# Helical minibinders against an Eggerthellaceae minor capsid protein

A tryptophan on a β-strand marked this site on the minor capsid protein from Eggerthellaceae. Around it lay a proline-rich N-terminal stretch, a loop carrying a phenylalanine, and a patch of mostly acidic residues. Every structure and binding verdict here came from computation, with nothing measured.

Target sequence: MIPPIPISVRTSSIRVRKPVESDFGGEYGEPETIENVRFEGVSAMVRDEYRLVDGAKGLLWVDATSKGAFAIPEGSLVSVDGGEWLTAASVAPFKGFGTRIHHWEIQLS

Starting binder, 81 residues: QLKDFLKEMKEFLAEIDFDFSKASPETKKIYKELVIWLKSLVKEFEEEMESNNEEDLERQFKPFIFFARLLKRAIKKDKKQ

Structure prediction before any mutation:
Amino acid sequence: MIPPIPISVRTSSIRVRKPVESDFGGEYGEPETIENVRFEGVSAMVRDEYRLVDGAKGLLWVDATSKGAFAIPEGSLVSVDGGEWLTAASVAPFKGFGTRIHHWEIQLS
Amino acid sequence: QLKDFLKEMKEFLAEIDFDFSKASPETKKIYKELVIWLKSLVKEFEEEMESNNEEDLERQFKPFIFFARLLKRAIKKDKKQ
């Protein structure tokens, strides 16, 4: 079983607002907090290893053990460490060699 | 091939482990658990080779590659101080 990503490299917190159904779209729920996550801005390292969506601002790792973690829906608004609200443009669950989600890799744009 | 990739991971990790042994106390404190985590991943990958899961090789190893490079970047910054 793959151990959690070490908390020592998960130095950020996020606020998440899930999309809600509305007549015109663009409505979101109350902010929810997830702590102990990792955000990496667009760098050579991220670009080399990941195929980023157009306009991506970076890649977010949420470990299943991150405090308050949940499966963030695509289209959610996400603020990293009090920063601007970005969109969860891609949410990729990672299970490794098991059947349970180990972490999510989320592109924010 | 999975076997070749695992060999490369082990070589990369050995290189990093050597460089890490010379890192400052501060860098060691921050990244000690990441080193242990990367070693744990190599062990998990070795054990899973017997299951012959071919199709998701790149995806399964991406977190190792990324966090290994993150650690190498941190060690490189440490040497410049």

Binder helix 2 ran along the target's N-terminal stretch, while helix 3 crossed target W61 and the charged patch. Each mutant was compared with the parent sequence, meaning the best binder up to that point. Mutations always refer to the binder.

## The strand face and the N-terminal stretch

K62A+F66Y changed two helix 3 residues. K62 had hydrogen-bonded to the backbone of target E49 and touched Y50, while F66 lay against target E40, M45, V46, Y50 and W61. The pair was predicted to strongly disfavor binding. A62 kept only the Y50 contact, Y66 gained hydrogen bonds to target R38 and E40, and binder I30 and Y31 let go of target S8 and V9. These trades did not clearly explain so large a drop.

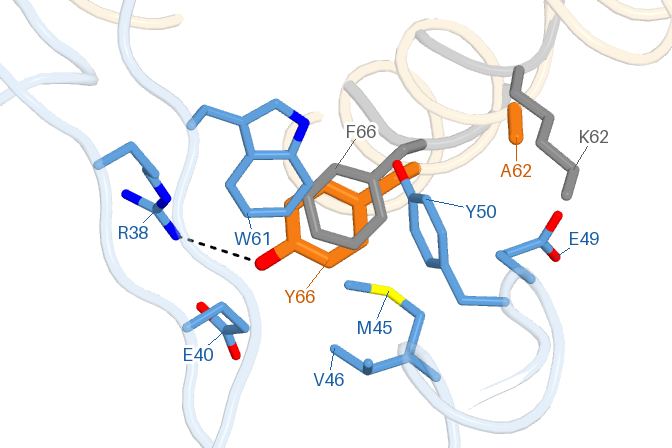
F66Y and K62A near target R38, E40, E49, Y50 and W61, with old side chains gray, new ones orange and target residues blue. Only one of the repeated predictions is pictured each time, with dashes for its possible hydrogen bonds; the discussion ignores those that don't recur across predictions.

W37F+E48F+R59K involved both helices. W37 had covered target P3 through P6 and hydrogen-bonded to the P3 and P4 backbone, E48 had rested on target F97, and R59 had grazed target F94. The computed outcome was a large loss of binding. All three replacements kept their neighbors, but phenylalanine had no ring NH to donate. That may have mattered in this parent, though the mutations could not be separated.

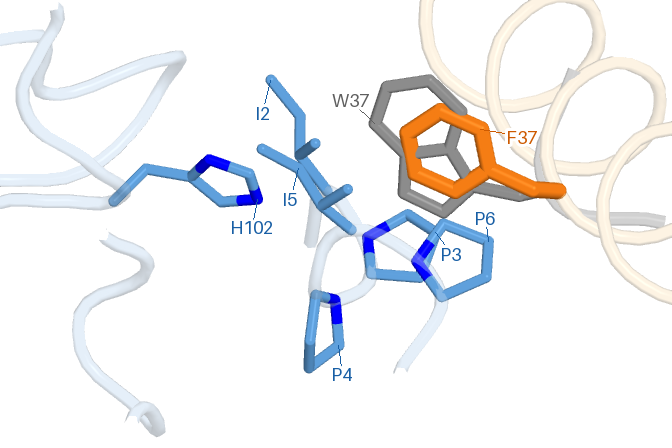
W37F beside target P3, P4, I5 and P6.

E44G+F66P replaced the helix 2 glutamate that held target M1 and I2, along with the ring lying over target M45 and W61. This variant was expected to bind far less tightly than the parent sequence. G44 only brushed target F97, and P66 reached only target Y50. Glycine and proline both tend to destabilize helices, so lost packing was plausibly compounded by a poorer scaffold.

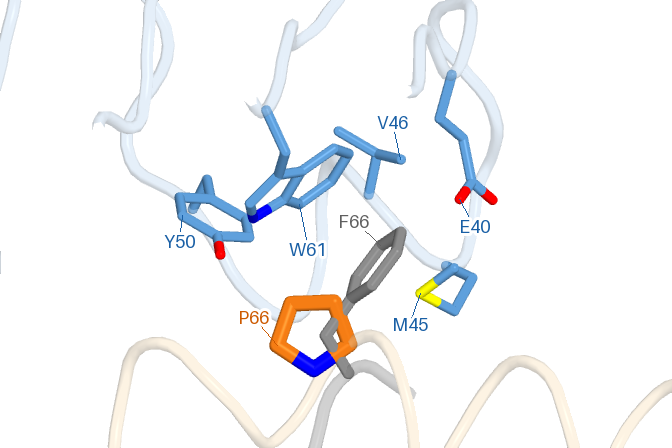
F66P with target E40, M45, Y50 and W61.

L34I+F66I+R69Y altered the leucine on target P6 and V9, the same ring at 66, and an arginine salt-bridged to target D48 and E49. The variant bound much worse in the model. I34 lost P6, I66 retained just M45 and W61, and Y69 hydrogen-bonded to E49. Reduced coverage and the removal of a positive charge from an acidic patch were both likely costs.

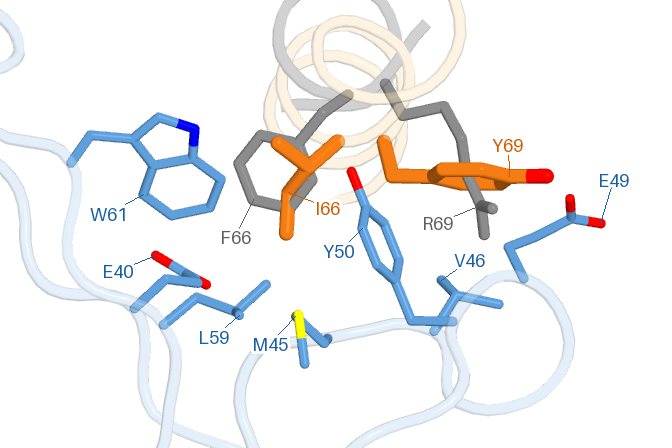
F66I and R69Y near target M45, E49, Y50 and W61.

F61Y+F67L changed F61, which had no steady target contact, and F67, which sat on target I5 and W61. The binder bearing them was predicted to underperform the parent sequence by a wide margin. Y61 reached target I2 and F97, but L67 lost the target tryptophan, perhaps being too small to span the gap. As in each earlier mutant, the binder's contacts from I30 and Y31 to target S8 and V9 also vanished.

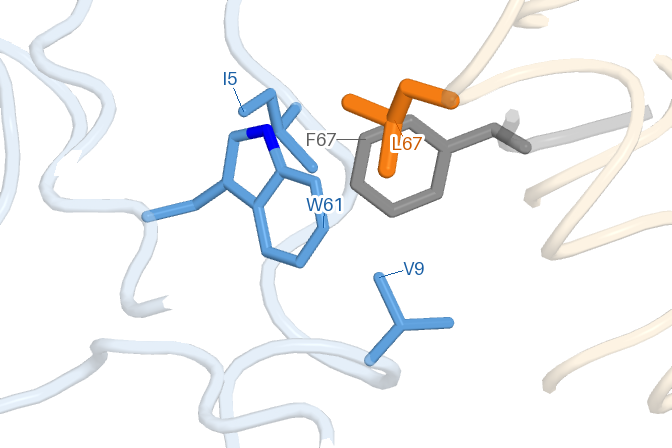
F67L with target I5, V9 and W61.

## Helix 3, from the F97 loop to the charged patch

D19L+Q60L+F66Y combined a helix 1 position lacking steady target contact, a glutamine against target G96 and F97, and the ring over target W61. The set favored binding in the prediction and became the parent sequence. L60 nestled against target I2, F94 and F97, Y66 hydrogen-bonded to target R38 and E40, and L19 stayed off the interface. Leucine probably suited that greasy corner better than an amide. F66Y had also appeared in a much weaker mutant, so it was no guarantee of a gain.

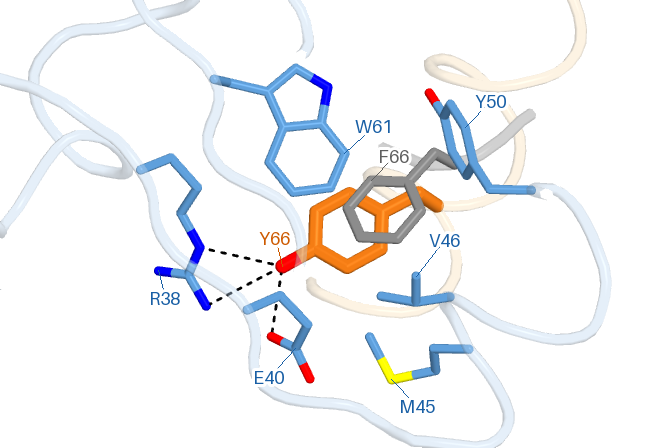
F66Y with target R38, E40, M45 and W61.

Y31F+L70R changed a tyrosine touching target V9 and a leucine touching target V9 and R38. The modelled result was a large loss of binding. F31 had no lasting contact. R70 formed a salt bridge to target E40, but left V9 and stood close to the like charge of R38. The new ion pair seemingly could not pay for that repulsion and the lost hydrophobic packing.

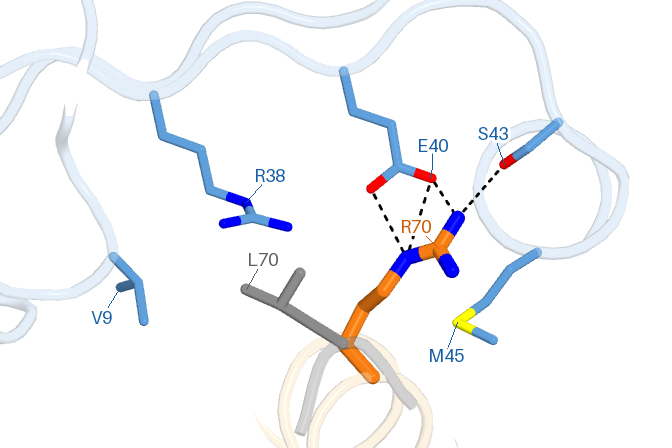
L70R near target V9, R38, E40 and M45.

E48Q+R59D+R73P replaced E48 on target F97, R59 on target F94, and R73, which paired with target E40 and touched M45. The variant was expected to bind far less tightly than its parent. Q48 and D59 kept their partners, but P73 made no stable contact. The missing salt bridge and a proline in helix 3 were plausible causes, as was the new negative charge at 59, facing a largely acidic site.

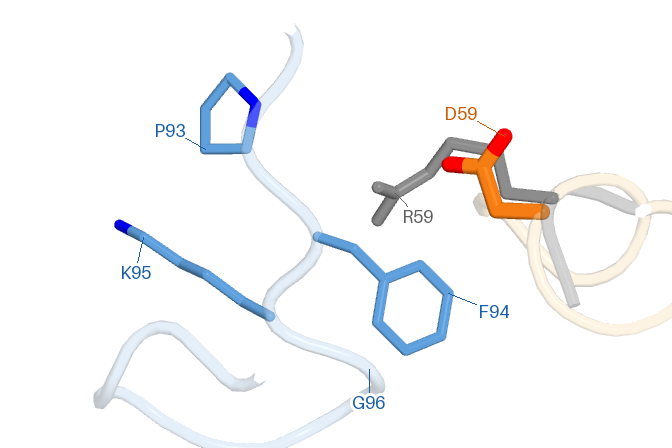
R59D beside target P93, F94, K95 and G96.

D56A+Y66F removed a carboxylate lying against target F97 and the hydroxyl bonded to target R38 and E40. The variant was predicted to bind better and became the parent sequence. A56 still touched F97, F66 packed against target E40, M45, Y50, L59 and W61, and binder R59 gained a salt bridge to target E105. Alanine may have been a better neighbor for an aromatic ring, and it favors helices. The hydroxyl at 66 appeared dispensable here.

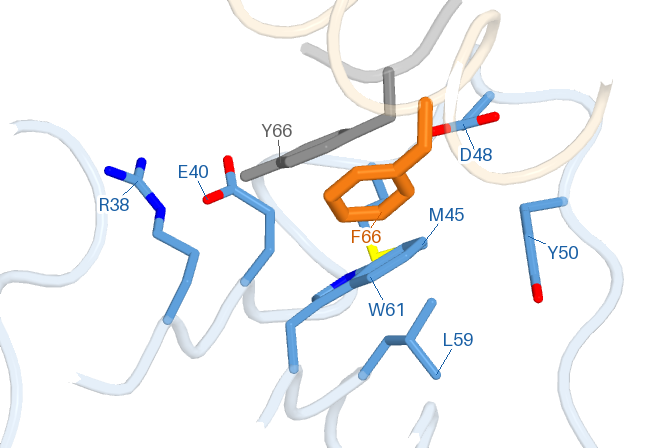
Y66F with target R38, E40, M45, Y50, L59 and W61.

## Around target W61 and the edges of the site

E48N+E58K+F66Y changed E48 on target F97, E58 with no steady contact, and the ring spanning target M45, Y50 and W61. This binder was computed to perform like the parent sequence, which was kept. N48 stayed on F97, and K58 made no lasting contact. Y66 regained its hydrogen bonds to target R38 and E40 but gave up target Y50 and L59, possibly an even exchange.

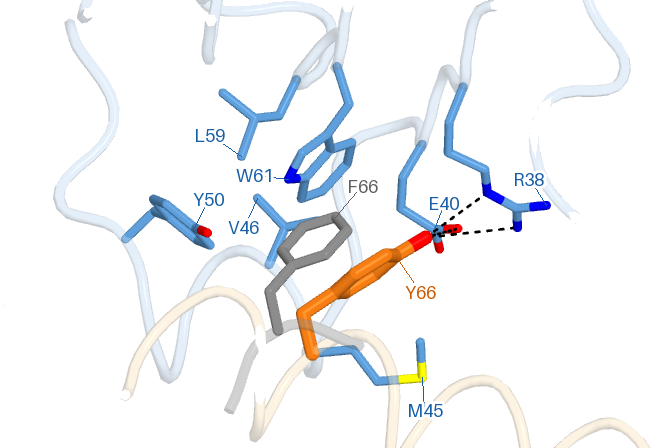
F66Y among target R38, E40, Y50, L59 and W61.

W37F+R73K+K76E altered the tryptophan on the target's prolines, an arginine bonded to target E40 and the A44 backbone, and a lysine without steady contact. Together they strongly disfavored predicted binding. F37 lost its backbone hydrogen bonds while adding target I2 and H102, K73 merely touched target M45, and E76 remained unengaged. Lysine's failure to reproduce the arginine's polar contacts was one reasonable suspect, though it was never tested alone.

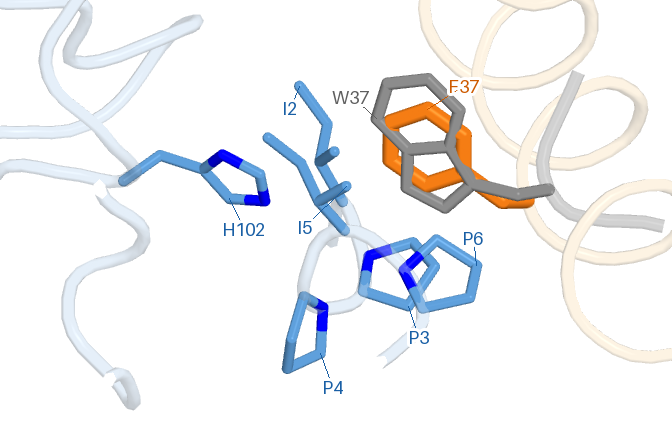
W37F with target I2, P3 through P6, and H102.

S40I+F66Y changed the serine against target P3 and the phenylalanine on target W61. The prediction showed no real change in binding, and the parent stayed. I40 touched only P3, as serine had, and Y66 again traded packing for hydrogen bonds to target R38 and E40. The extra bulk at 40 apparently found little to fill.

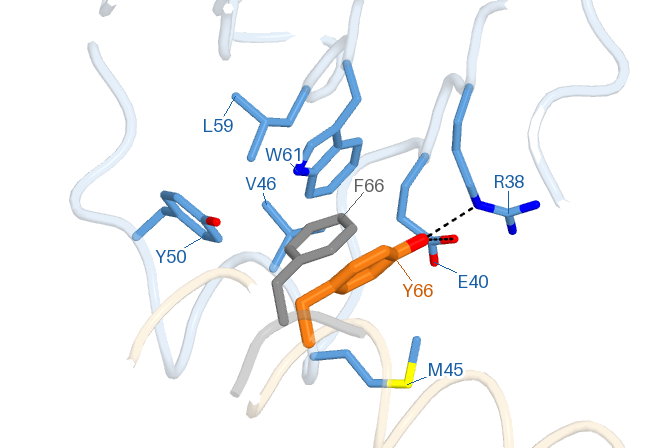
F66Y near target R38, E40, M45 and W61.

K62A+P63F+F66Y replaced K62 on target Y50, P63 on target W61 and H103, and the neighboring ring at 66. The variant was expected to bind more tightly and became the parent sequence. F63 reached target I5 and H102 as well as W61 and H103, A62 touched target E49 and Y50, and Y66 bonded to target R38 and E40. Since K62A+F66Y had fared badly in the starting binder, P63F was the likeliest contributor, adding an aromatic surface and removing a helical proline. The backgrounds differed, however, so it was not isolated.

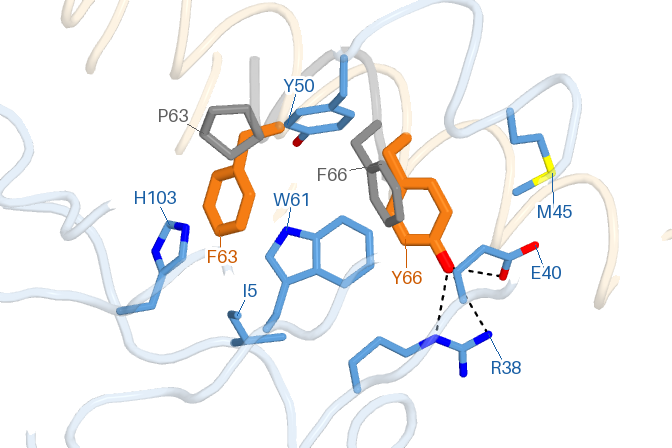
F66Y and P63F with target I5, R38, E40, W61 and H103.

## The proline-rich stretch and the flanks of helix 3

W37F+I65M changed the tryptophan bonded to the target P3 and P4 backbone and an isoleucine against target E49. The variant bound about as well in the model, leaving the parent in place. F37 still covered target P3 through P6, and M65 still met E49. In this background, ring packing seemed sufficient without the hydrogen bonds.

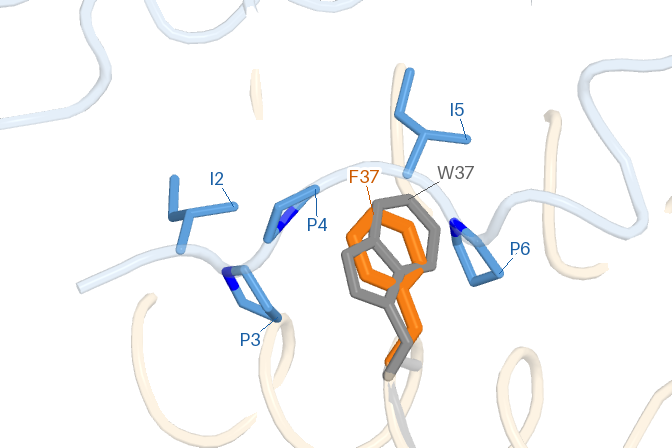
W37F against target I2 and P3 through P6.

E33D+W37F shortened a glutamate resting on target P6 and swapped the same tryptophan. The binder was predicted to match the parent sequence, which was retained. D33 only skimmed P6, while F37 held its packing. The contact from position 33 was probably peripheral.

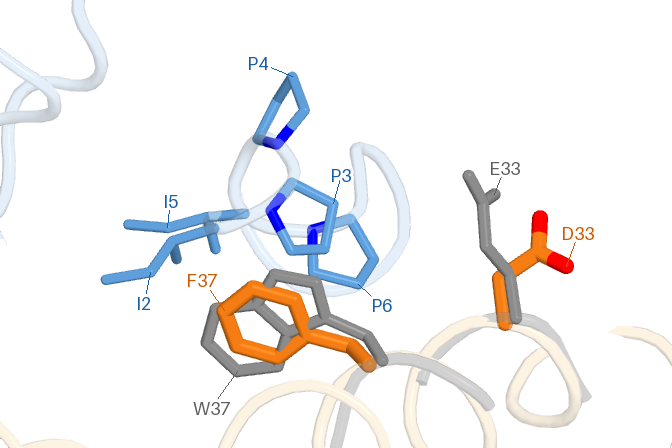
E33D and W37F beside target P3, P4, I5 and P6.

W37F+F61Y paired that swap on the target's prolines with a change to binder F61, which just grazed target E49. Their computed influence on binding was neutral, so neither was kept. F37 packed as before and Y61 remained marginal. Both had belonged to much weaker mutants earlier, suggesting that their partner mutations or the older backgrounds had been responsible.

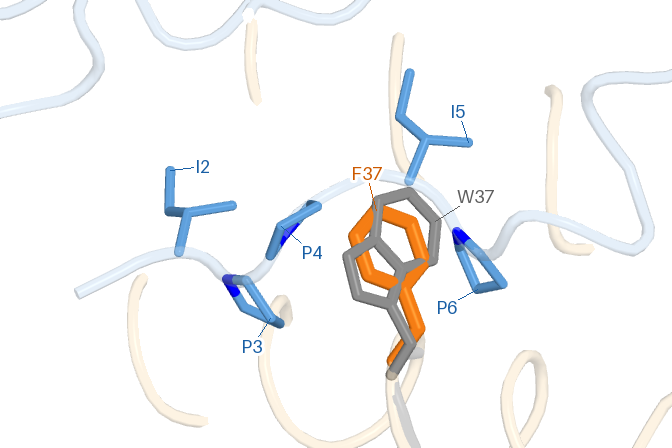
W37F over target P3, P4, I5 and P6.

L57M+R59D+R69E changed a leucine on target F97 and two arginines. R59 had bonded to target E105 and the A92 and P93 backbone, and R69 had paired with target D48. The predicted outcome was a loss of binding. M57, D59 and E69 kept their packing on target F97, F94 and M45 respectively, but the arginines' polar bonds disappeared. Placing acids near target acids was the probable cost.

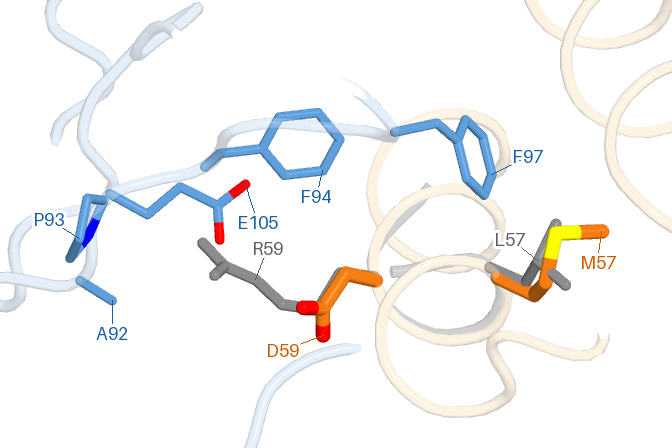
R59D and L57M near target A92, P93, F94, F97 and E105.

W37I+L57Y+F61N replaced the ring on the target's prolines, the leucine on target F97, and the phenylalanine at the edge of target E49. The variant was expected to bind far less tightly than the parent sequence. The binder adopted a different pose, with I37 touching only target P3 and P6, and Y57 and N61 making no steady contact. A branched aliphatic group may have been a poor substitute for a flat ring, but the rearrangement obscured individual effects.

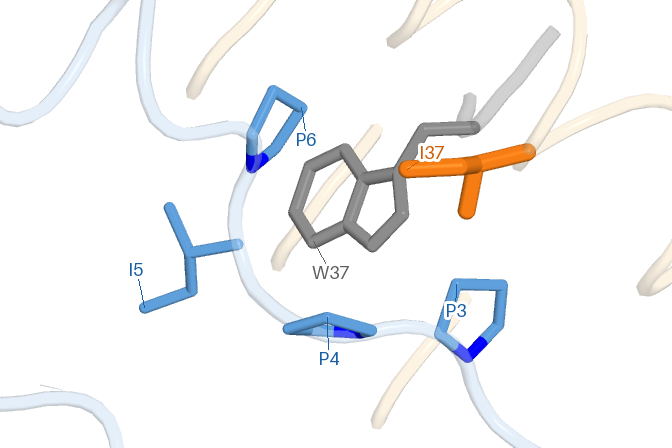
W37I with target P3, P4, I5 and P6.

I30A+W37Y+F63Y changed an isoleucine just brushing target S8, the tryptophan on target P3 through P6, and the ring among target I5, W61, H102 and H103. The variant bound much worse in the prediction. A30 remained marginal, Y37 kept its packing and a hydrogen bond to the target P3 backbone, and Y63 lost target H102. A hydroxyl may have fitted poorly at 63, but the modest contact changes did not account for the size of the loss.

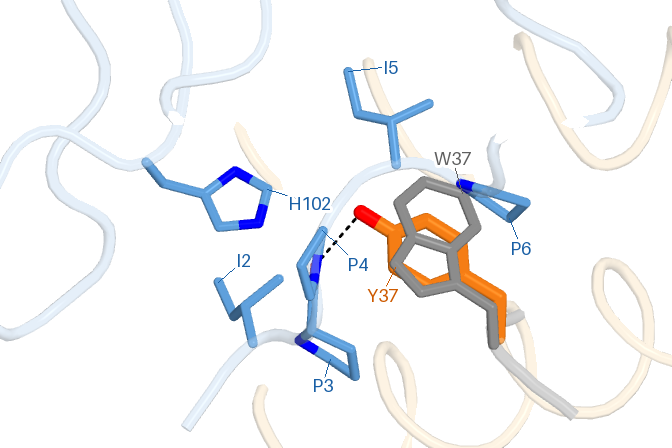
W37Y near target P3 through P6 and H102.

## What this target wants from a binder

The best design carried D19L+D56A+Q60L+K62A+P63F+F66Y. It was predicted to bind far better than the starting binder, with a confidently modelled interface.

Final sequence: QLKDFLKEMKEFLAEIDFLFSKASPETKKIYKELVIWLKSLVKEFEEEMESNNEEALERLFAFFIYFARLLKRAIKKDKKQ

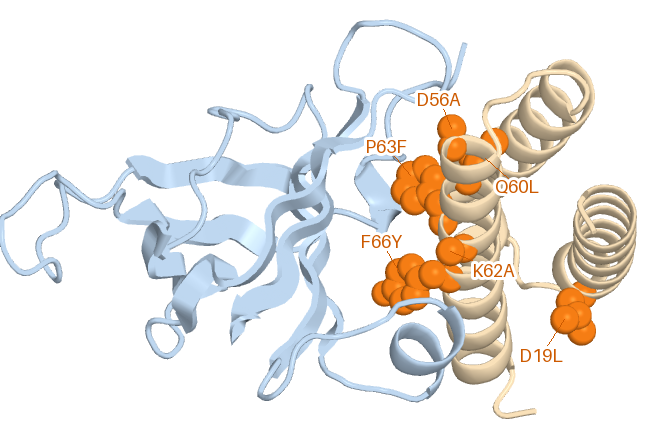
The final complex, with the target pale blue, the binder pale orange and side chains that differ from the start as orange spheres.

The predictions favored an aromatic cluster on target W61, with phenylalanine at binder positions 63 and 67 and either phenylalanine or tyrosine at 66. They also favored a ring at 37 over the target's prolines, where tryptophan was retained and phenylalanine was tolerated once the cluster was in place. Nonpolar A56, L57 and L60 suited target F97, and L70 suited target V9 and R38. Arginines at 59, 69 and 73 matched target E105, D48 and E40 respectively.

The predictions argued against new glycines or prolines in the contacting helices, nonaromatic residues at 37, 66 or 67, acids at 59 or 69, and a positive charge at 70. Positions 33, 40 and 65 looked more forgiving. Every mutation was tested in company, so these preferences remained inferences about modelled binding.